Substitutions in a minibinder designed against a Chryseobacterium barstar domain protein

The target was a barstar (barnase inhibitor) domain-containing protein from an unclassified Chryseobacterium.

Target sequence: MRILKGNSRKYKEQKFHSFKTLAVKNMMIVDIRKFDLDSSITDLVKASEIRKTWYGKITDTYWDYLNKTTTNIDCKFYSHLFSDLLVYFIDEKGIKLGLRDYGEQISKNRNHAVFIFALDDKENILNLIKQENFTENFEVFCKDLNGSFYSYTRNDVNETLKNFKNTLSLVDQKIGLILNIG

Starting binder sequence: SSKEAKLLLKVFKYELLIEKQIEKLKEQGVDTSKYEKQLEKFIKKGQSTEEDLEEAKKLVEEISEEVKKNK

Backbone model:
């Protein structure tokens, strides 16, 4: 992952590896966590902000807050393919991931992609994946998107869809997912 | 709306692709200094707009054409 911008960079480097330093050789990093939809989301948005005091001190508590208030999900994704899958849902299927713009606000504050999945997102995505020819249509989209750099196999696609479905199964009325990717 | 998050993903993917193509030119013995400077400026800009996406796409196309010419 590239260096996240602005003043948060200083504190991340002091706390050791950011996405950039953990990003090994052109890798996109995927971090997925469960969080409490009813009590956490506005506090997550606040924690995503980088704050500066009048005398210049920089405060960035985002990852510390996530570590305290969320549960990391140990799930492996082919990151480039998974990224294309998210773009496919947004651009081609009109899915609005962000839970009343909160994901968008966090993405702006962090300058890396942040998505939030709630129950209606889970239901819409699972219904789309069930559609006849979903995999084939997604592969056509990826071929168009990637051009000569397209390299995904059908097995890559199937494994990513399986892992995403399993991850989405954790969502219910009280449990959401927050995804940091970059 | 996921417009910002989506654009951030797309731009980052092209940044990674640009880096990959620069490495190919280096393996061919080509001086990549101008492309490295362009990539640096692009990354430091820090915005993810549709214009940023188009700029990244053009840069990867330019580098890829040079990779092809030096086969």
């Amino acid at each position: 992952m590239r260096i996240l911008k602005g003043n948060s960079r200083k504190y991340k480097e002091q706390k050791f590896h950011s996405f950039k330093t953990l990003a090994v050789k052109n890798m996109m990093i995927v971090d997925i966590r469960k969080f409490d939809l009813d009590s956490s989301i506005t506090d997550l948005v606040k924690a995503s902000e980088i704050r500066k005091t009048w005398y210049g001190k920089i405060t960035d508590t985002y990852w510390d807050y996530l570590n305290k208030t969320t549960t990391n999900i140990d799930c492996k994704f082919y990151s480039h393919l998974f990224s294309d899958l998210l773009v496919y849902f947004i651009d081609e299927k009109g899915i609005k991931l962000g839970l009343r713009d909160y994901g968008e606000q966090i993405s702006k504050n962090r300058n890396h992609a942040v998505f939030i999945f709630a129950l209606d997102d889970k239901e819409n995505i699972l219904n789309l994946i069930k559609q006849e020819n979903f995999t084939e249509n997604f592969e056509v989209f990826c071929k168009d998107l990637n051009g000569s750099f397209y390299s995904y196999t059908r097995n890559d696609v199937n494994e990513t869809l399986k892992n995403f479905k399993n991850t989405l199964s954790l969502v219910d009325q009280k449990i959401g997912l927050i995804l940091n990717i970059g | 709306s996921s417009k910002e998050a989506k654009l951030l993903l797309k731009v980052f993917k092209y940044e990674l692709l640009i880096e990959k193509q620069i490495e190919k030119l280096k393996e061919q013995g080509v001086d990549t200094s101008k492309y490295e400077k362009q990539l640096e400026k692009f990354i430091k800009k820090g915005q993810s707009t549709e214009e940023d996406l188009e700029e990244a796409k053009k840069l990867v196309e330019e580098i890829s054409e040079e990779v092809k010419k030096n086969k």

Every structure and binding outcome described here was predicted by computation, and none was measured.

The first candidate, Leu9→Gln, was predicted to bind far worse than the starting design. Leu9, in the binder's first helix, had rested against target Ser83, Leu86, Ala113, Phe115 and Ile181. With glutamine there, the model could not place the binder reliably, probably because this largely nonpolar pocket offered an amide too few hydrogen-bond partners. The starting design remained the parent.

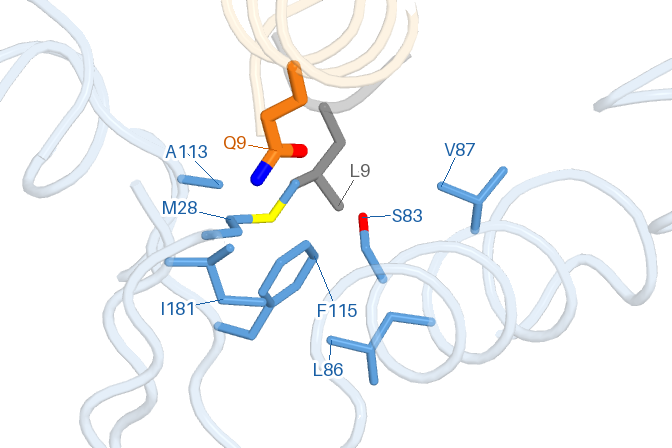
Leu9→Gln near target Leu86, Ala113, Phe115 and Ile181, with the old side chain in gray, the new one in orange and target residues in blue. Here and below, any dashes link polar atoms that lie close in one sampled model; the text counts only contacts that most of the models share.

Leu8→Ile/Leu9→Phe/Lys10→Val was also far less likely to bind, by the model, and was dropped. Ile8 kept leucine's contacts with target Ser107, Asn111 and His112 but lost Ala113. Phe9 occupied the same pocket as leucine and also reached Val87, while Val10 gave up lysine's packing on Val87 and its salt bridge to Asp91. The binder shifted on the target. Crowding by the ring or the lost charge pair could have been responsible.

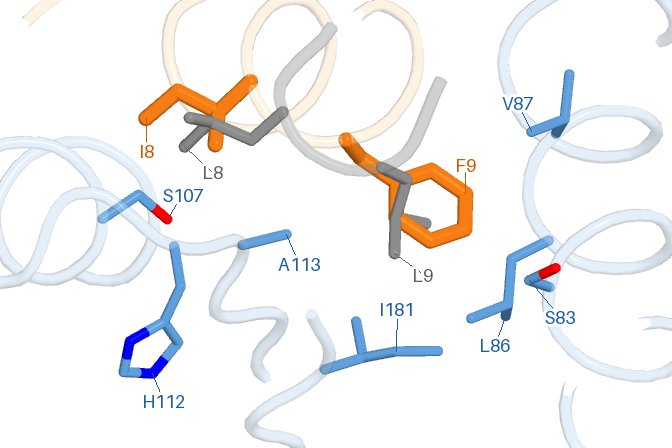
Leu8→Ile and Leu9→Phe with target Ser83, Leu86, Val87, Ser107, His112, Ala113 and Ile181.

Glu23→Ala was predicted to bind better and became the parent. Neither side chain at this first-helix position touched the target consistently, so the effect was presumably indirect, perhaps through alanine's preference for helices. The binder settled differently: its Phe12 gained target Ile181, its Leu16 moved from Asn26 to Phe19, and its Leu17 moved from Phe149 to His80.

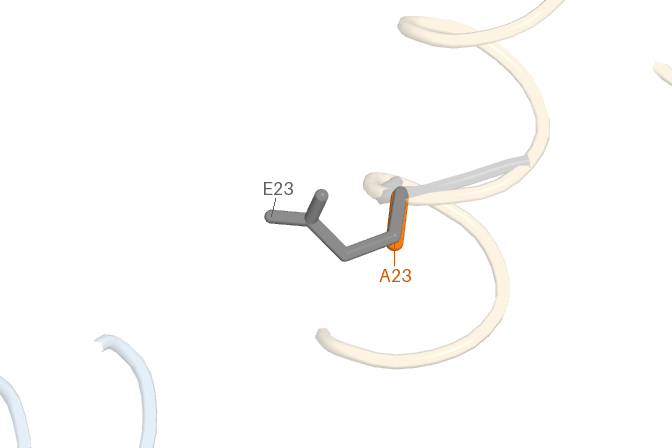
Glu23→Ala, with the old binder superposed on the new pose and no target residue near enough to draw.

Lys45→Arg left predicted binding about the same, and the parent was kept. This loop lysine had no persistent contact with the target, and arginine, which preserved the charge, only grazed target Lys12.

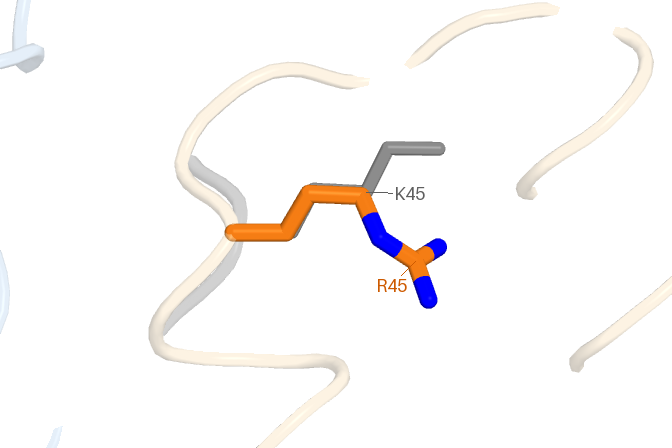
Lys45→Arg, with no target residue near enough to draw.

With Glu40→Leu, the binder was less likely to bind, by the model, so glutamate stayed. Glu40, in the second helix, had lain against target Phe16, whereas leucine found no lasting partner. The binder's Leu16, Leu17 and Glu19 also lost their contacts with target Phe19, His80 and Ala23, respectively. A more hydrophobic side chain thus did not ensure better packing beside an aromatic ring, although the contacts did not reveal why.

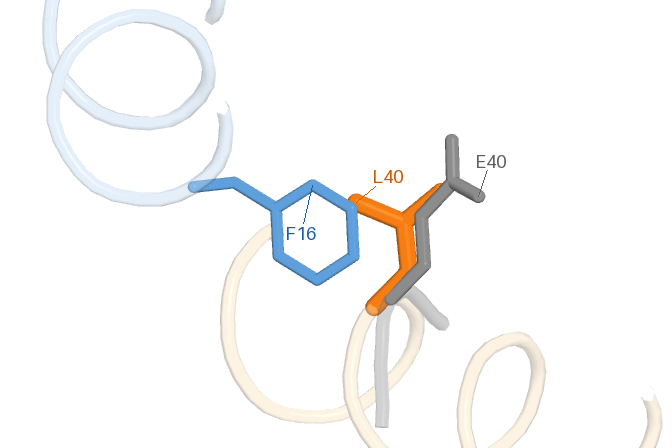
Glu40→Leu beside target Phe16, with the old binder superposed on the new pose.

Glu4→Ile was predicted to bind about as well as the parent and was not adopted. At the start of the first helix, both residues hydrogen-bonded through the backbone to target Glu104 and packed against Ser107 and Lys108, with isoleucine adding some packing on Glu104. The hydrogen bond came from the main chain, which may explain the tolerance for such a different side chain.

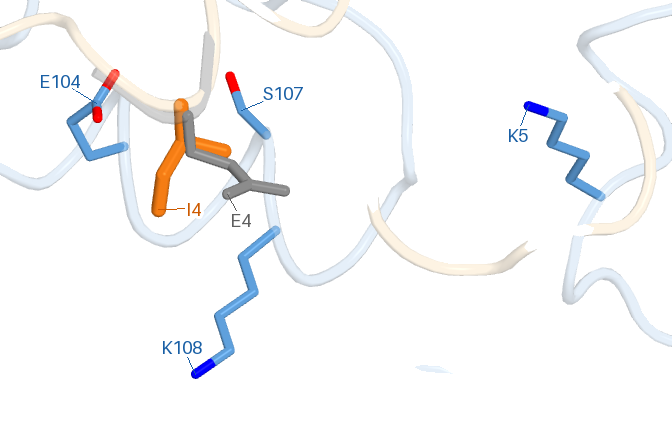
Glu4→Ile with target Lys5, Glu104, Ser107 and Lys108.

At the neighboring position, Ala5→Asp was predicted to bind far worse and was discarded. Alanine had packed against target Phe115 and made a backbone hydrogen bond to Glu104. Aspartate still touched Phe115 and gained a hydrogen bond to Ser107, but it brought a negative charge close to Glu104. The backbone bonds from binder residues 3, 4 and 5 to Glu104 disappeared, as did the bond from binder Ser2 to the target's Leu97 backbone. Free backbone NH groups at the start of a helix pair well with a carboxylate, and repulsion probably broke up that arrangement.

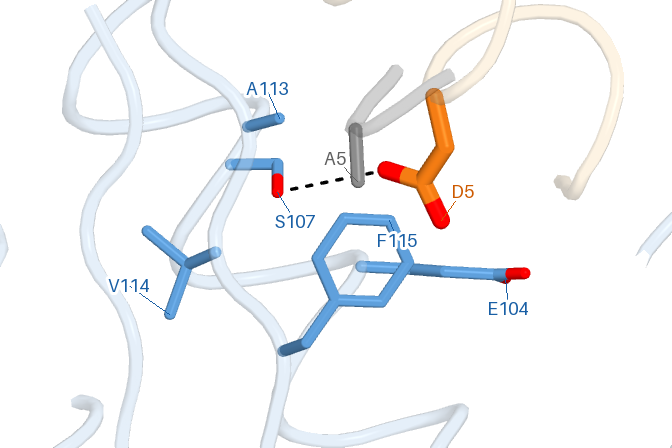
Ala5→Asp with target Glu104, Ser107, Ala113, Val114 and Phe115.

Leu9→Gln/Gly46→Glu was far less likely to bind, by the model, and was set aside. No dependable complex was obtained. In the parent, Leu9 filled the nonpolar pocket and loop residue Gly46 made a backbone hydrogen bond to target Asn111. Gln9 had been comparably damaging alone, so little could be inferred about Glu46 except that it provided no rescue.

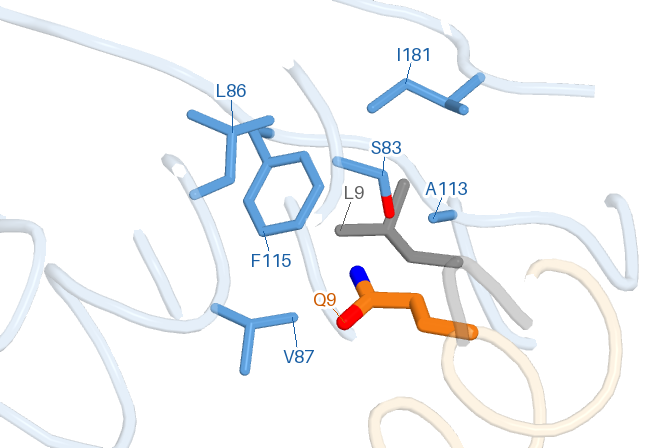
Leu9→Gln with target Ser83, Leu86, Val87, Ala113, Phe115 and Ile181.

The candidate Leu9→Glu/Lys13→Arg/Gln21→Arg was predicted to bind far worse and was not retained. Its placement on the target was uncertain. In the parent, Lys13 touched target His80, formed a salt bridge with Asp84 and hydrogen-bonded to Asn146, while Gln21 lay against Phe149. Burying a charge in the Leu9 pocket was the likeliest cause, given the result with glutamine, but the two arginines were not tested separately.

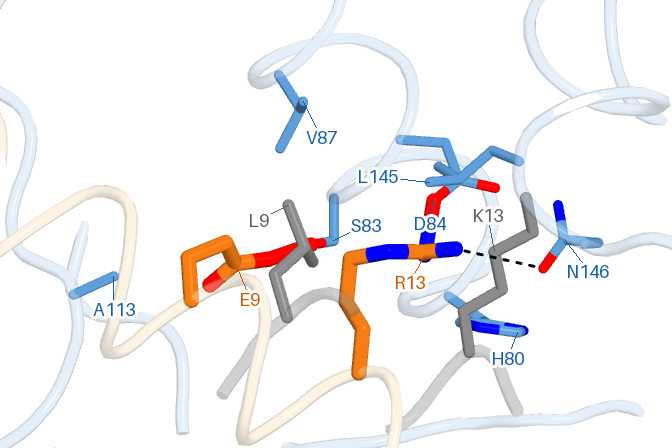
Leu9→Glu and Lys13→Arg with target His80, Ser83, Asp84, Val87, Ala113 and Asn146.

Ala5→Phe/Phe12→His/Leu16→Ile made the binder far less likely to bind, by the model, and the parent stood. Again no trustworthy pose emerged. Ala5 had sat close against target Phe115, Phe12 against Ile181 and Gly182, and Leu16 against Phe19 and His80. A ring might not have fitted in alanine's space, histidine was more polar than phenylalanine, and β-branched isoleucine was less suited to a helix. Any of these could have contributed.

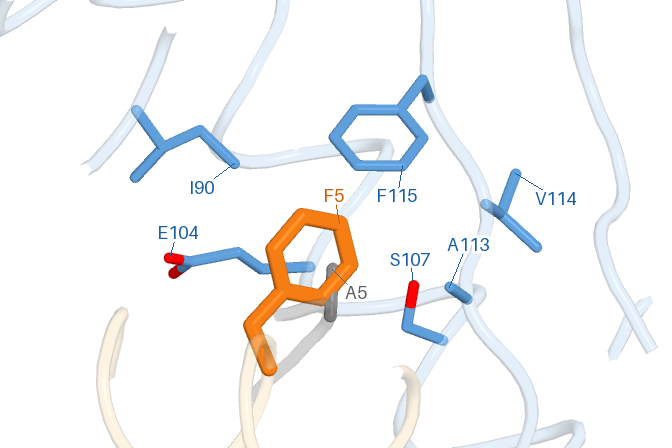
Ala5→Phe with target Ile90, Glu104, Ser107, Ala113, Val114 and Phe115.

Lys13→Tyr/Gln21→Phe was predicted to bind worse and was rejected. Tyrosine preserved the contact with target His80 and the hydrogen bond to Asn146 but could not replace the salt bridge to Asp84. Phe21 packed on target Phe149, as glutamine had. Elsewhere, binder Lys44 lost a salt bridge to target Glu13 and its contact with Phe16. The missing charge pairs offered a plausible explanation.

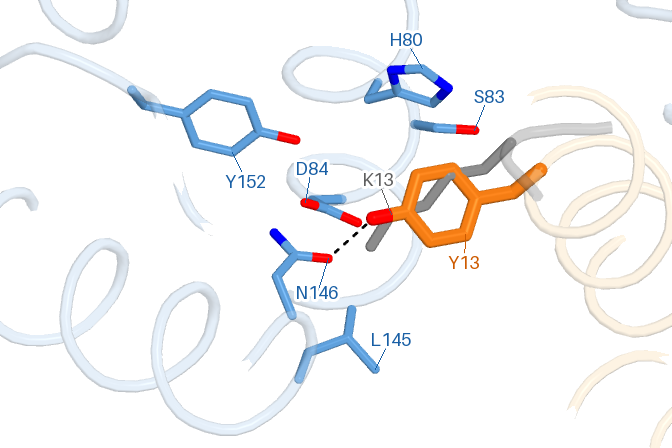
Lys13→Tyr with target His80, Ser83, Asp84, Leu145, Asn146 and Tyr152.

For Lys6→Arg/Leu8→Tyr/Glu40→Val, predicted binding was far worse, and none of the substitutions was kept. Arg6 maintained lysine's packing on target Ile90 and its salt bridge to Asp91. Tyr8 lost Ser107 and reached toward Lys20 and Gly182, while Val40, like Leu40 earlier, lost Phe16. The binder moved, and its residues 3 to 5 no longer hydrogen-bonded to target Glu104. The bulkier tyrosine may have displaced the helix, though its effect was not isolated.

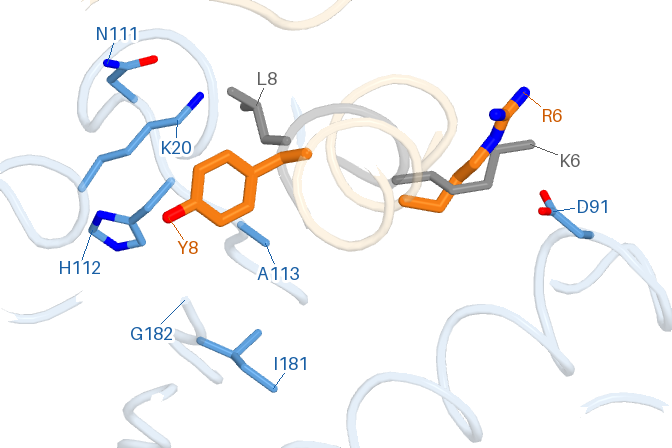
Lys6→Arg and Leu8→Tyr with target Lys20, Asp91, Asn111, His112, Ala113 and Gly182.

Leu17→Arg/Lys45→Ala was about as likely to bind as the parent, by the model, and was not carried forward. Position 17 traded packing on target His80 for a hydrogen bond to Asn146 and packing on Phe149. Ala45, like lysine, stayed clear of the target. As the pose shifted, binder Ala5 gained target Ala113, while binder Phe12 and Leu16 lost Ile181 and Phe19. Gains and losses apparently balanced.

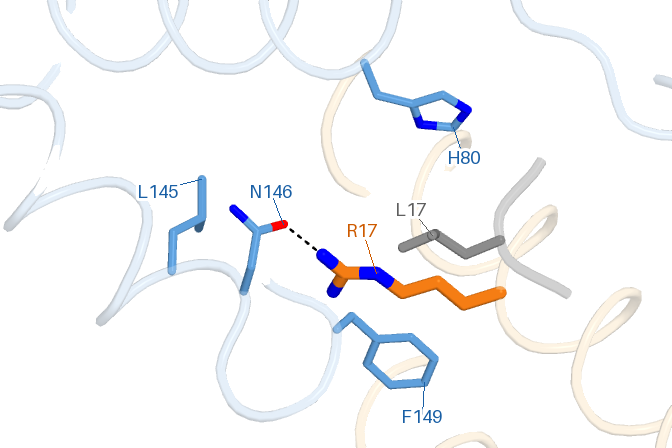
Leu17→Arg with target His80, Leu145, Asn146 and Phe149.

Leu17→Tyr/Val60→Leu/Ser64→Ala was predicted to bind worse, leaving the parent unchanged. Tyr17 exchanged target His80 for Asn146 and Phe149, much as arginine had. In the third helix, Leu60 kept valine's contact with Phe149, but Ala64 only brushed that ring, on which serine had packed. Binder Leu8, Phe12 and Leu16 lost target Ala113, Ile181 and Phe19, respectively. Two larger side chains around Phe149 may have disturbed the fit, but no single cause could be assigned.

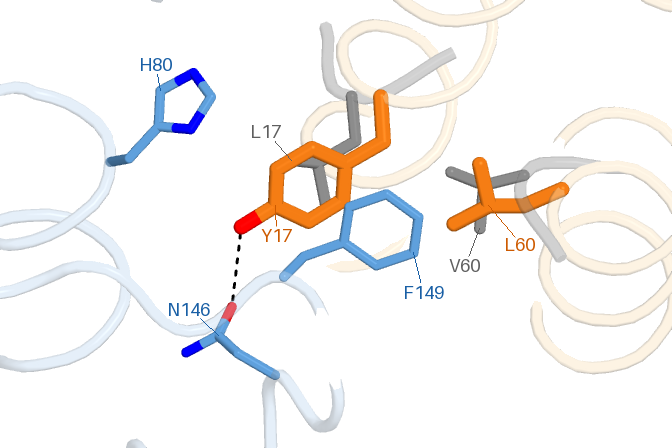
Leu17→Tyr and Val60→Leu with target His80, Asn146 and Phe149.

Ser2→Phe/Gln47→Lys was more likely to bind, by the model, and became the parent. Ser2, just ahead of the first helix, had touched target Ile90 and hydrogen-bonded to the Leu97 backbone. Phenylalanine gave up that bond but nestled among Ile90, Lys96, Leu97, Arg100 and Phe115, where hydrophobic side chains and the aliphatic stems of the basic residues could accommodate a ring. Loop residue 47 made only glancing contact before and after. The hydrogen bond to target Asn111 passed from binder Gly46 to Ser48, and binder Lys10 lost its salt bridge to Asp91. The new aromatic packing was the more probable source of the gain, though neither substitution was tested alone.

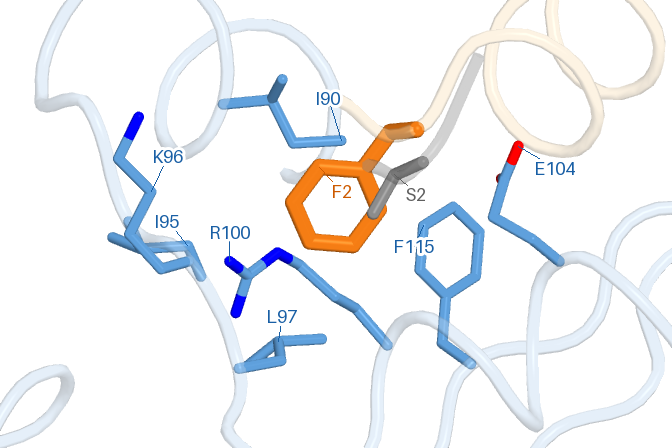
Ser2→Phe with target Ile90, Ile95, Lys96, Leu97, Arg100, Glu104 and Phe115.

Leu16→Arg made little difference to predicted binding and was not kept. Leucine had packed on target Phe19, whereas arginine lay along Asn26 and Met27. Binder Phe12 exchanged target Ile29 and Ile181 for His112. Position 16 therefore seemed not to require a hydrophobic residue.

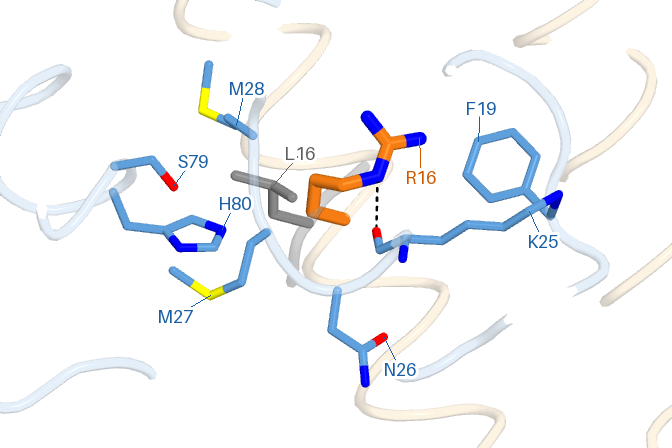
Leu16→Arg with target Phe19, Lys25, Asn26, Met27, Met28 and His80.

Leu16→Asp/Leu53→Lys/Ser64→Ala was predicted to bind better and replaced the parent. In place of leucine's contact with target Phe19, Asp16 packed against Met27 and His80 and hydrogen-bonded to both His80 and the Met28 backbone. In the third helix, position 53 remained away from the target, and Ala64 rested on Phe149 as serine had. Binder Ala5 gained target Ala113, while Leu9 lost Leu86. A short carboxylate accepting hydrogen bonds could explain a gain that arginine had not delivered, but Lys53 and Ala64 may also have contributed.

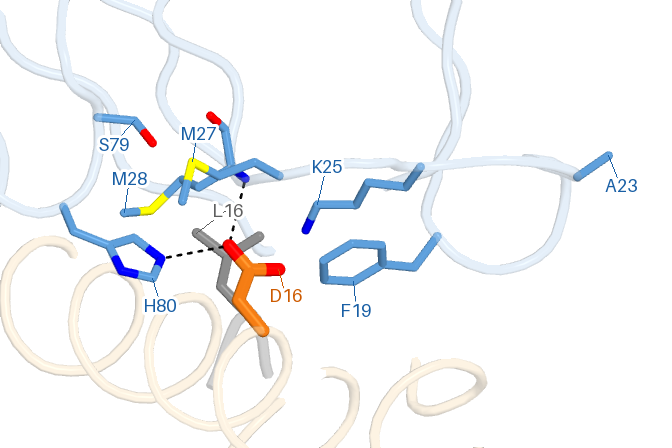
Leu16→Asp with target Phe19, Lys25, Met27, Met28, Ser79 and His80.

This candidate was the best overall, carrying Ser2→Phe/Leu16→Asp/Glu23→Ala/Gln47→Lys/Leu53→Lys/Ser64→Ala. It was predicted to bind far better than the starting design, and its interface was modelled with confidence.

Final binder sequence: SFKEAKLLLKVFKYEDLIEKQIAKLKEQGVDTSKYEKQLEKFIKKGKSTEEDKEEAKKLVEEIAEEVKKNK

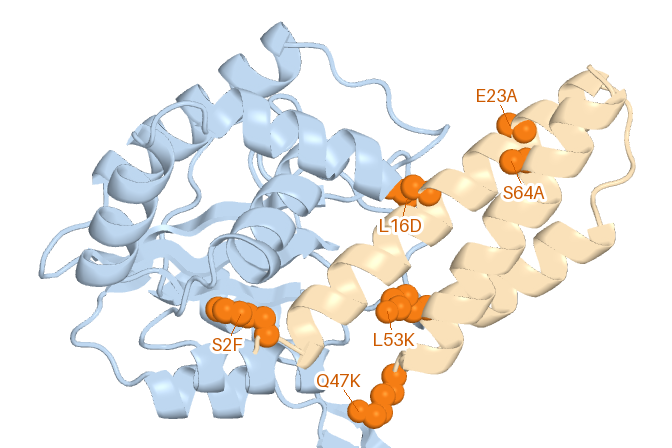
The final complex, with the target in pale blue, the binder in pale orange and side chains that differ from the starting design as orange spheres.

Overall, the predictions favored an interface carried by the binder's first helix. Its opening backbone, at residues 3 to 5, bonded to target Glu104, with a small, uncharged Ala5 against Ala113 and Phe115. Leucine was preferred at position 9, on target Ala113, Phe115 and Ile181, and was flanked by Leu8 near Asn111 and His112 and by Phe12 near Met28 and Gly182. Positive charges at binder positions 6 and 13 paired with target Asp91 and Asp84. An aromatic ring at position 2, beside target Ile90, Leu97 and Phe115, and an aspartate at position 16, bonded to His80 and the Met28 backbone, each accompanied a predicted gain, though always with other substitutions. Alanine was favored at position 23, while positions 4 and 45 tolerated change.

The predictions argued most clearly against a polar residue at binder position 9 and an acidic one at position 5, and more moderately against replacing Glu40 with leucine. Candidates with several substitutions also suggested avoiding aromatic bulk at positions 5, 8 and 9 and the loss of positive charge at position 13.